Client: The target is toluene monooxygenase from Actinomycetota, possibly a single domain: MALMPVQGQVLGDFVINLVPIDSEDSMDVVAEKIAYHSVNRRVAKQDKPLRVRHHGHVLPRDATAESAGVGALDYLEAFYSDGAP

The starting nanobody, numbered sequentially along its chain, is: QVQLVESGGGLVQAGGSLRLSCAASGSISSFDVIGWYRQAPGKQRELVAAITSDGSTYYADSVKGRFTISRGNAKNTVYLQMNSLSVEDTAVYYCAAYKLGEYGANLGGEENSYWGQGTQVTVSS

Predicted starting complex, target first:
């Protein structure tokens, strides 16, 4: 269990945050951490799952930051998905 | 009260090198992230490089391969080695340090961050 900062941005926000995540966090948890300061502020909450894009690829919701190869200070985009895996 | 002091800026010819230093004046050695930003006149401030407490690094694409961020032997000093400088690198360079809580910090903002006053880098052709 290790704290790792990433650059996180919610699609539709202009603000990028330094977001501390655990290497064992699932992408669902990572997305929630990225959304913390953006959703219900600069971006409206939606009744859809938030997904995480890394290097242009959408990561599986149950993948961990470690298993997906997410490194410290990597850029991650969280976005509301219409349910595609 | 923590203060960050940048040094090492100046005038340099294109193709040259400079090494910027950022020293924290307080006892805080546990900043989670230290970054270098730059701002050219009329431009938005941009993150150039960052380093974590465990030594992981980030570089903007515009400086990758030319700039290197590192921690010094002193606990609260961070360096930015800038090689192969061009006129596009002319800017005020700022050091920023972040203590990330459970919820993080805005990049480029003042929340949970400490900023220096900046050092001018001018690259002449």
């Amino acid at each position: 269990m290790a704290l790792m900062p990433v650059q996180g941005q919610v699609l539709g926000d202009f603000v990028i945050n330094l977001v501390p995540i655990d290497s064992e966090d699932s992408m669902d948890v990572v997305a929630e951490k990225i959304a913390y300061h953006s959703v219900n502020r600069r971006v409206a909450k939606q009744d859809k799952p938030l997904r995480v894009r890394h290097h242009g690829h959408v990561l599986p919701r149950d993948a961990t930051a470690e298993s997906a190869g997410v490194g410290a200070l990597d850029y991650l985009e969280a976005f509301y998905s219409d349910g595609a895996p | 009260q923590v203060q960050l002091v940048e040094s090492g800026g100046g005038l340099v010819q294109a193709g040259g090198s400079l090494r910027l230093s950022c020293a924290a004046s307080g006892s805080i050695s546990s900043f989670d992230v230290i970054g270098w930003y730059r701002q050219a006149p009329g431009k938005q401030r941009e993150l150039v490089a960052a380093i974590t407490s465990d030594g992981s690094t980030y570089y903007a694409d515009s400086v990758k391969g030319r700039f290197t961020i590192s921690r010094g032997n002193a606990k609260n000093t961070v360096y930015l080695q800038m090689n192969s400088l061009s006129v596009e690198d002319t800017a005020v360079y700022y050091c920023a340090a972040y203590k990330l809580g459970e919820y993080g910090a805005n990049l480029g903002g003042e929340e949970n961050s400490y900023w220096g006053q900046g050092t001018q880098v001018t690259v002449s052709s």

How does it sit?

Consultant: All structures and binding effects here come from a model's predictions, with nothing measured. The binder's CDR3 runs alongside a target strand, A105 and L107 pairing backbones with target L18 and I16. L107 also touches target Q7, while binder Y103 meets the target's helical Y36 and binder N106 meets target V15. Binder V33, T52, Y58, Y98 and L100 together cover a hydrophobic patch formed by target P5, L18 and L73.

Client: Is Y98K/A105V expected to increase the binder's affinity for the target?

Consultant: Yes, a large increase is expected, making this the current lead. In CDR3, K98 only grazes target L18, where tyrosine rested, and V105 keeps the backbone pairing. Binder G104 and N106 gain backbone hydrogen bonds to target H37 and N17, while L107 leaves target Q7. The loop may sit better, but this variant cannot separate the mutations.

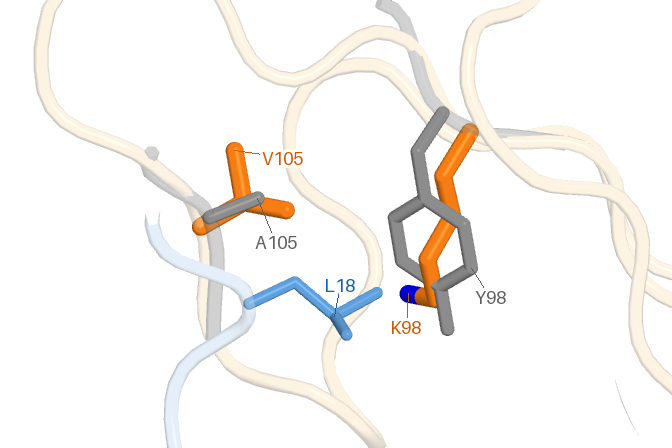
Y98K/A105V beside target L18, with old side chains gray, new ones orange and the target blue. Each close-up shows one of several predicted models, with close polar atoms joined by dashes; some don't hold up in repeat predictions, and the text doesn't count them.

Client: What's I34V likely to do to binding?

Consultant: Likely nothing, so the lead stays. Neither side chain at this CDR1 position makes lasting contact with the target.

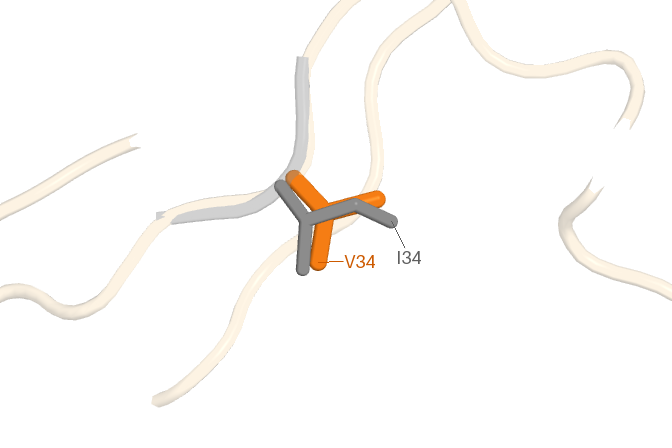
I34V, with no target residue near enough to draw.

Client: What does Y103L do to the strength of the complex?

Consultant: It is predicted to weaken it greatly. Leucine keeps the contact with target Y36 and the backbone hydrogen bond to target H37, though binder V33 loses target L73. An aromatic ring may fit Y36 better, but the contacts hardly explain so large a drop.

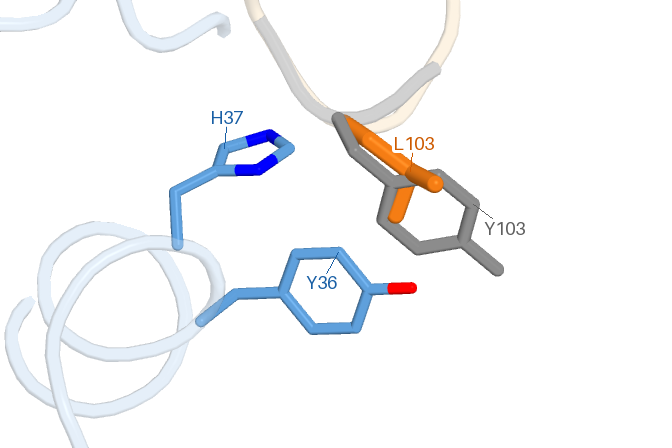
Y103L beside target Y36 and H37.

Client: With G104A, does the binder become less sticky toward the target?

Consultant: Yes, much less sticky in the prediction. Alanine touches target N17 and V19, but binder positions 103 and 104 both lose their backbone hydrogen bonds to target H37. Even a methyl group may displace this stretch of CDR3.

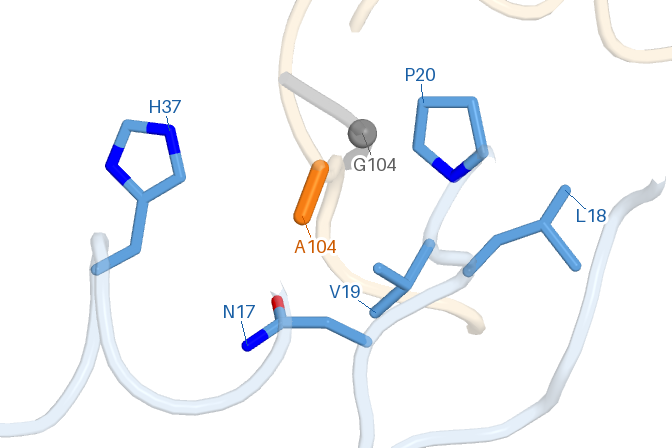
G104A among target N17, L18, V19, P20 and H37.

Client: Which direction does affinity move with L100F?

Consultant: Sharply downward, as modelled. Leucine reaches target P5, L18 and P20; phenylalanine loses L18, and binder G104 loses its bond to target H37. The rigid ring probably fits this patch less well than a smaller, branched chain.

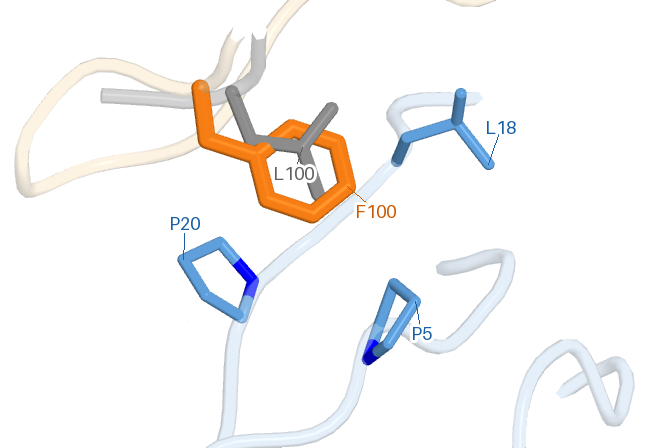
L100F beside target P5, L18 and P20.

Client: Is I34M/V105A expected to increase affinity?

Consultant: No, a large decrease is expected. In the lead, I34 has no stable target contact and V105 pairs with target L18. The variant cannot be placed reliably, so contacts offer no explanation.

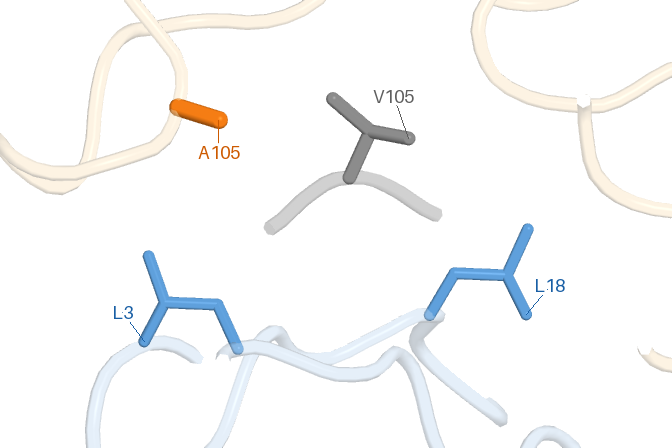
V105A from I34M/V105A, overlaid on the lead's pose near target L3 and L18.

Client: What's Y58I/G104N likely to do?

Consultant: Likely diminish binding greatly. The lead's Y58, in CDR2, lies against target Q7 and L73, and its G104 bonds to target H37. The new pose is uncertain. G104A makes losing glycine a plausible cause, but neither mutation is isolated.

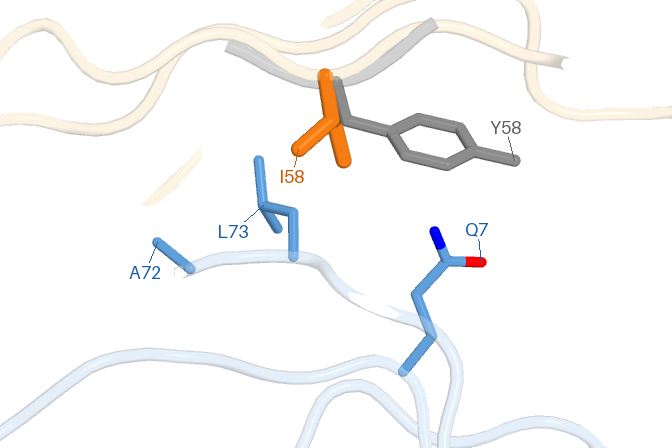
Y58I from Y58I/G104N, overlaid on the lead's pose near target Q7, A72 and L73.

Client: What does D54G do to the strength of the complex?

Consultant: It strengthens it in the prediction, and this becomes the current lead. Neither residue at this CDR2 position steadily touches the target. Removing a negative charge or freeing the backbone might help, but the contacts do not say.

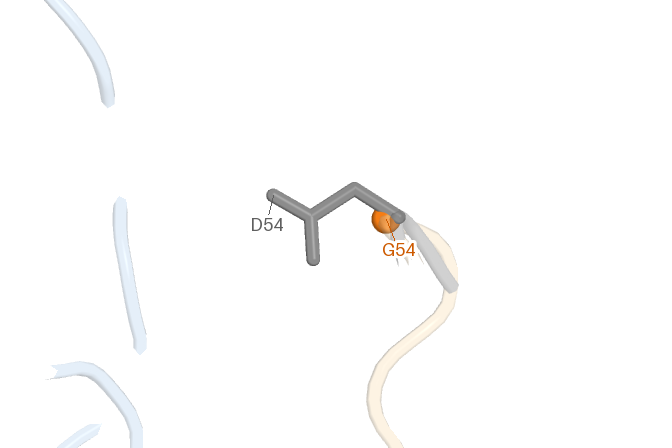
D54G, with no target residue within drawing range.

Client: With G108F, does the binder become less sticky?

Consultant: No, it is predicted to become stickier, so F108 joins the current lead. This CDR3 position has no persistent target contact before or after, leaving the gain unexplained.

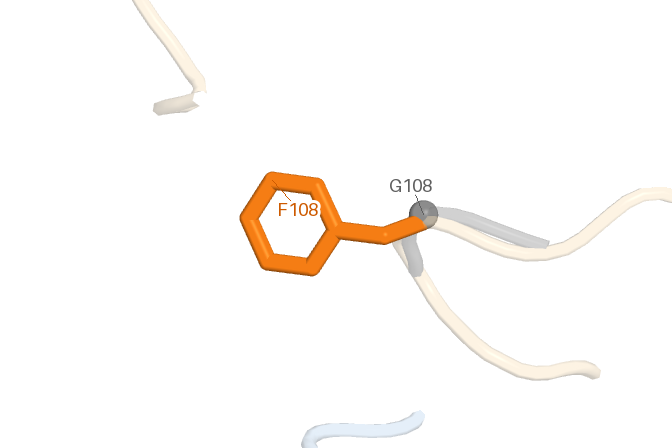
G108F, with no target residue close enough to show.

Client: Which way does affinity move with V105A alone?

Consultant: Downward, by prediction. Both residues pair backbones with target L18, but valine's branched side chain favors an extended strand and may steady that pairing. This suggests A105V contributes to the gain from Y98K/A105V.

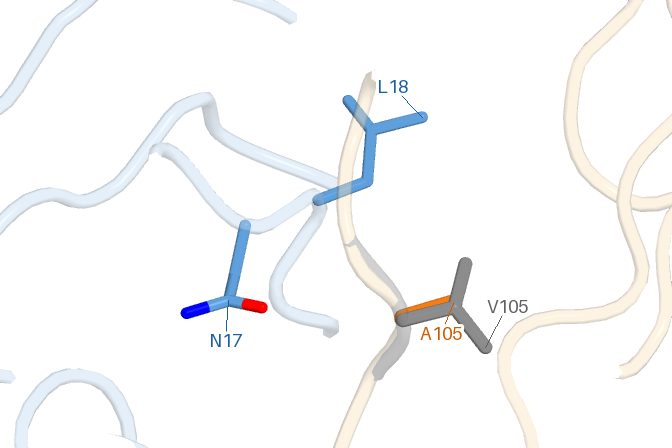
V105A beside target N17 and L18.

Client: Is T52Y expected to increase affinity?

Consultant: No change is expected, so T52 stays in CDR2. Tyrosine keeps target P5, trades target L73 for M4, and hydrogen-bonds to the backbone of target L3. The gains and loss may cancel.

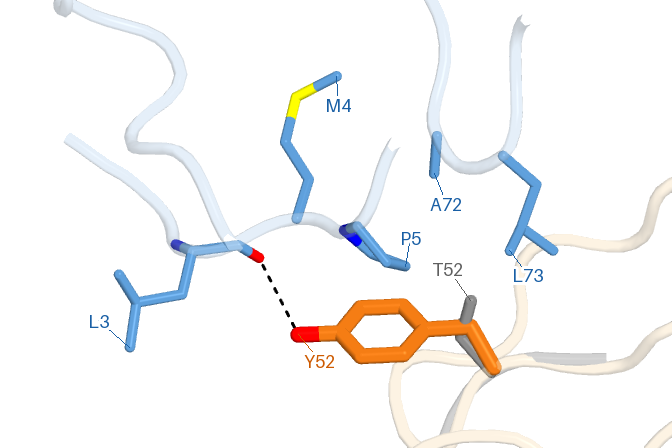
T52Y among target L3, M4, P5, A72 and L73.

Client: What's G54D/V105A likely to do to binding?

Consultant: Likely diminish it greatly. Binder position 54 still lacks steady contact, and 105 still pairs with target L18. The contacts reveal no cause, but the drop fits the separate preferences for G54 and V105.

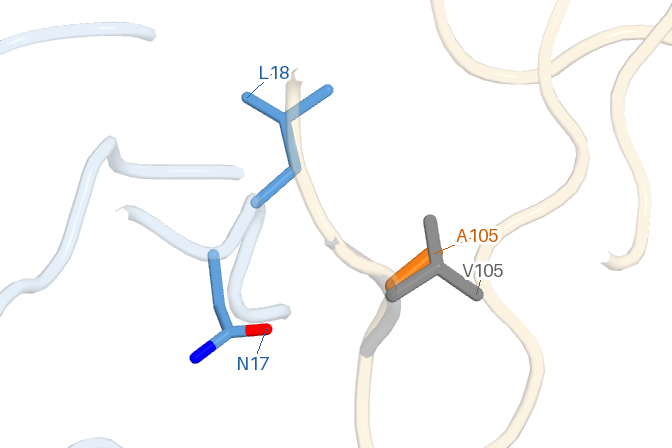
V105A from G54D/V105A, beside target N17 and L18.

Client: What does N106R do to the strength of the complex?

Consultant: Nothing notable is predicted, so N106 stays. Arginine still touches target V15, but loses the backbone hydrogen bond to target N17 and brings its positive charge near target R42. The position apparently tolerates both changes.

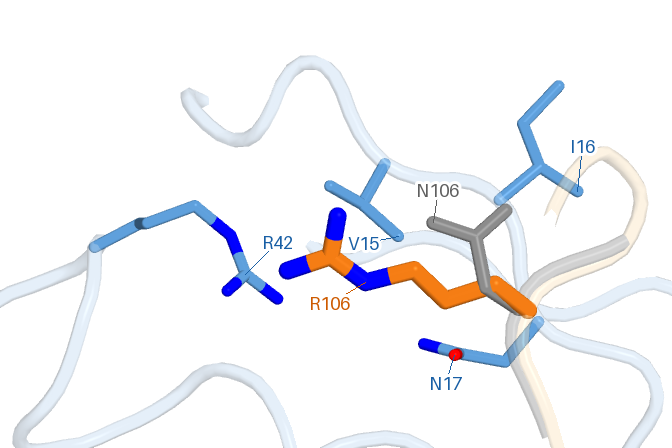
N106R among target V15, I16, N17 and R42.

Client: With Y58G/F108G, does the binder become less sticky?

Consultant: Yes, less sticky, as computed. G58 only skims target A72 and L73, where tyrosine lay against L73, and position 108 still has no steady contact. Binder V33 loses target L18 and L73, and binder T52 also loses L73. Binder L47 and A50 pick up L73, with L47 reaching target Q7 too. Undoing G108F could itself explain the decline, so Y58G's share is unclear.

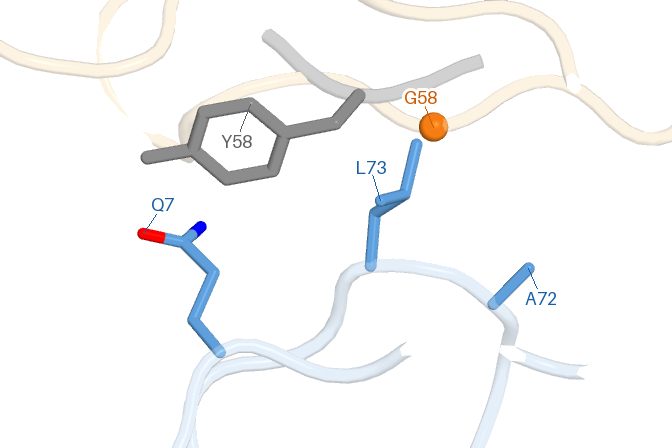
Y58G from Y58G/F108G, beside target Q7, A72 and L73.

Client: Which direction does affinity move with V33L?

Consultant: Downward, in the model. This CDR1 residue keeps target L18 and L73 but loses P5, while binder K98 settles against L18. Compact valine seems better shaped to reach all three.

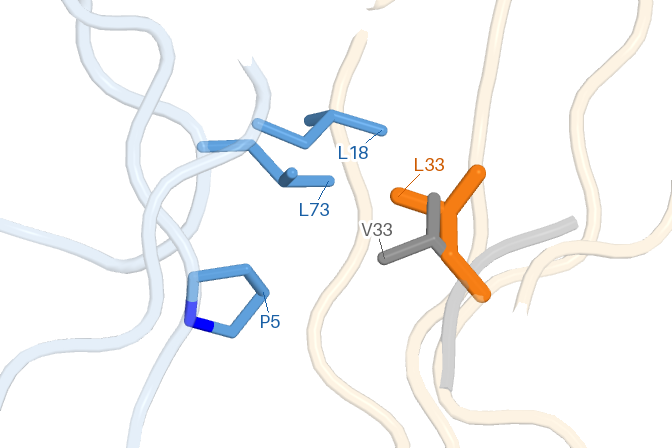
V33L beside target P5, L18 and L73.

Client: Is T52S expected to increase affinity?

Consultant: No change is expected, and the lead stays. Serine touches target P5 and L73 as threonine does, suggesting the methyl group is dispensable.

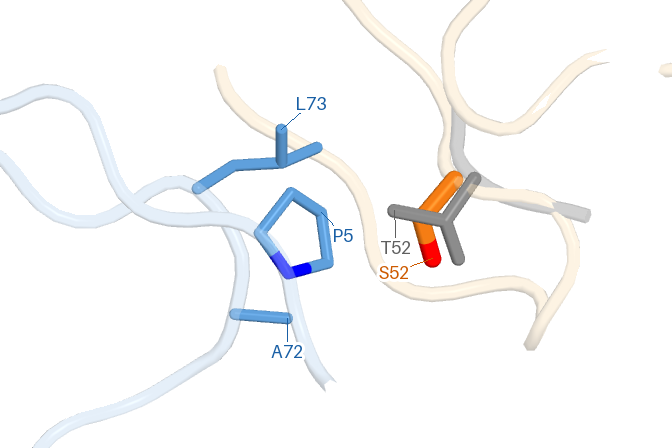
T52S beside target P5, A72 and L73.

Client: What's A50M likely to do to binding?

Consultant: Likely nothing, so it is not kept. In CDR2, alanine just brushes target L73, whereas methionine lies against target Q7, L18 and L73. The cost of ordering a flexible chain may offset the added packing.

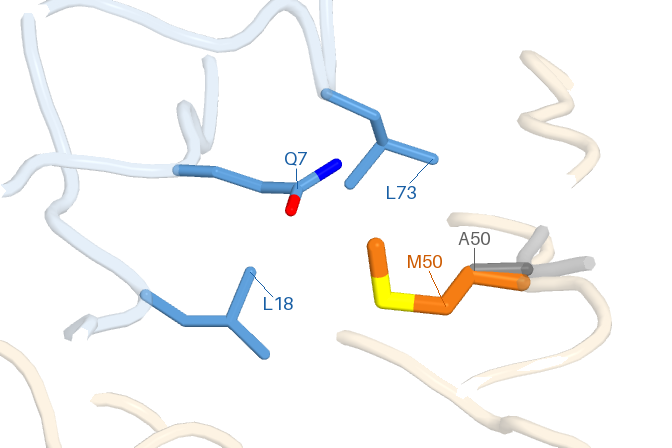
A50M beside target Q7, L18 and L73.

Client: Which design comes out best overall?

Consultant: The one carrying D54G/Y98K/A105V/G108F, predicted to bind far better than the start, with a confidently modelled interface: QVQLVESGGGLVQAGGSLRLSCAASGSISSFDVIGWYRQAPGKQRELVAAITSGGSTYYADSVKGRFTISRGNAKNTVYLQMNSLSVEDTAVYYCAAKKLGEYGVNLFGEENSYWGQGTQVTVSS

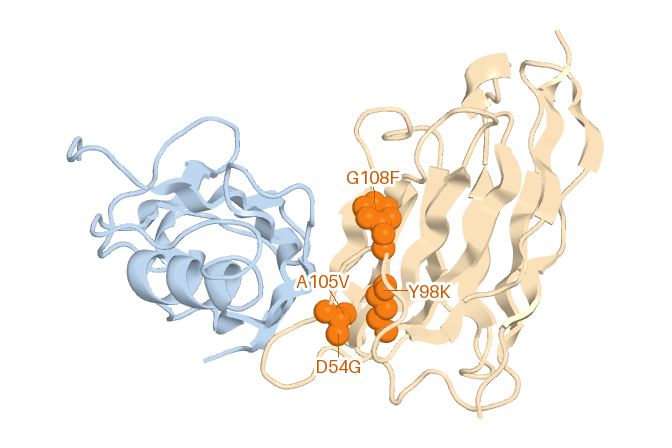
The final complex, with the target pale blue, the binder pale orange and D54G/Y98K/A105V/G108F as orange spheres.

Client: What does this target want from a binder?

Consultant: The predictions favor a CDR3 that pairs backbones with target I16 and L18, using L107 and a strand-friendly valine at 105. They favor tyrosine at binder 103 against target Y36, and glycine at 104, with both backbones bonding to target H37. Over the target's hydrophobic P5, L18 and L73 patch, they favor modest aliphatic side chains, binder V33 and L100, flanked by T52 and Y58.

Binder G54 and F108 are preferred without steady target contacts, while K98's own contribution is unknown. Binder positions 50, 52 and 106 accept the substitutions tried without benefit. The predictions argue against enlarging 33, 100 or 104, swapping the ring at 103 for leucine, or trimming 105 to alanine, and extra contacts alone do not ensure better predicted binding.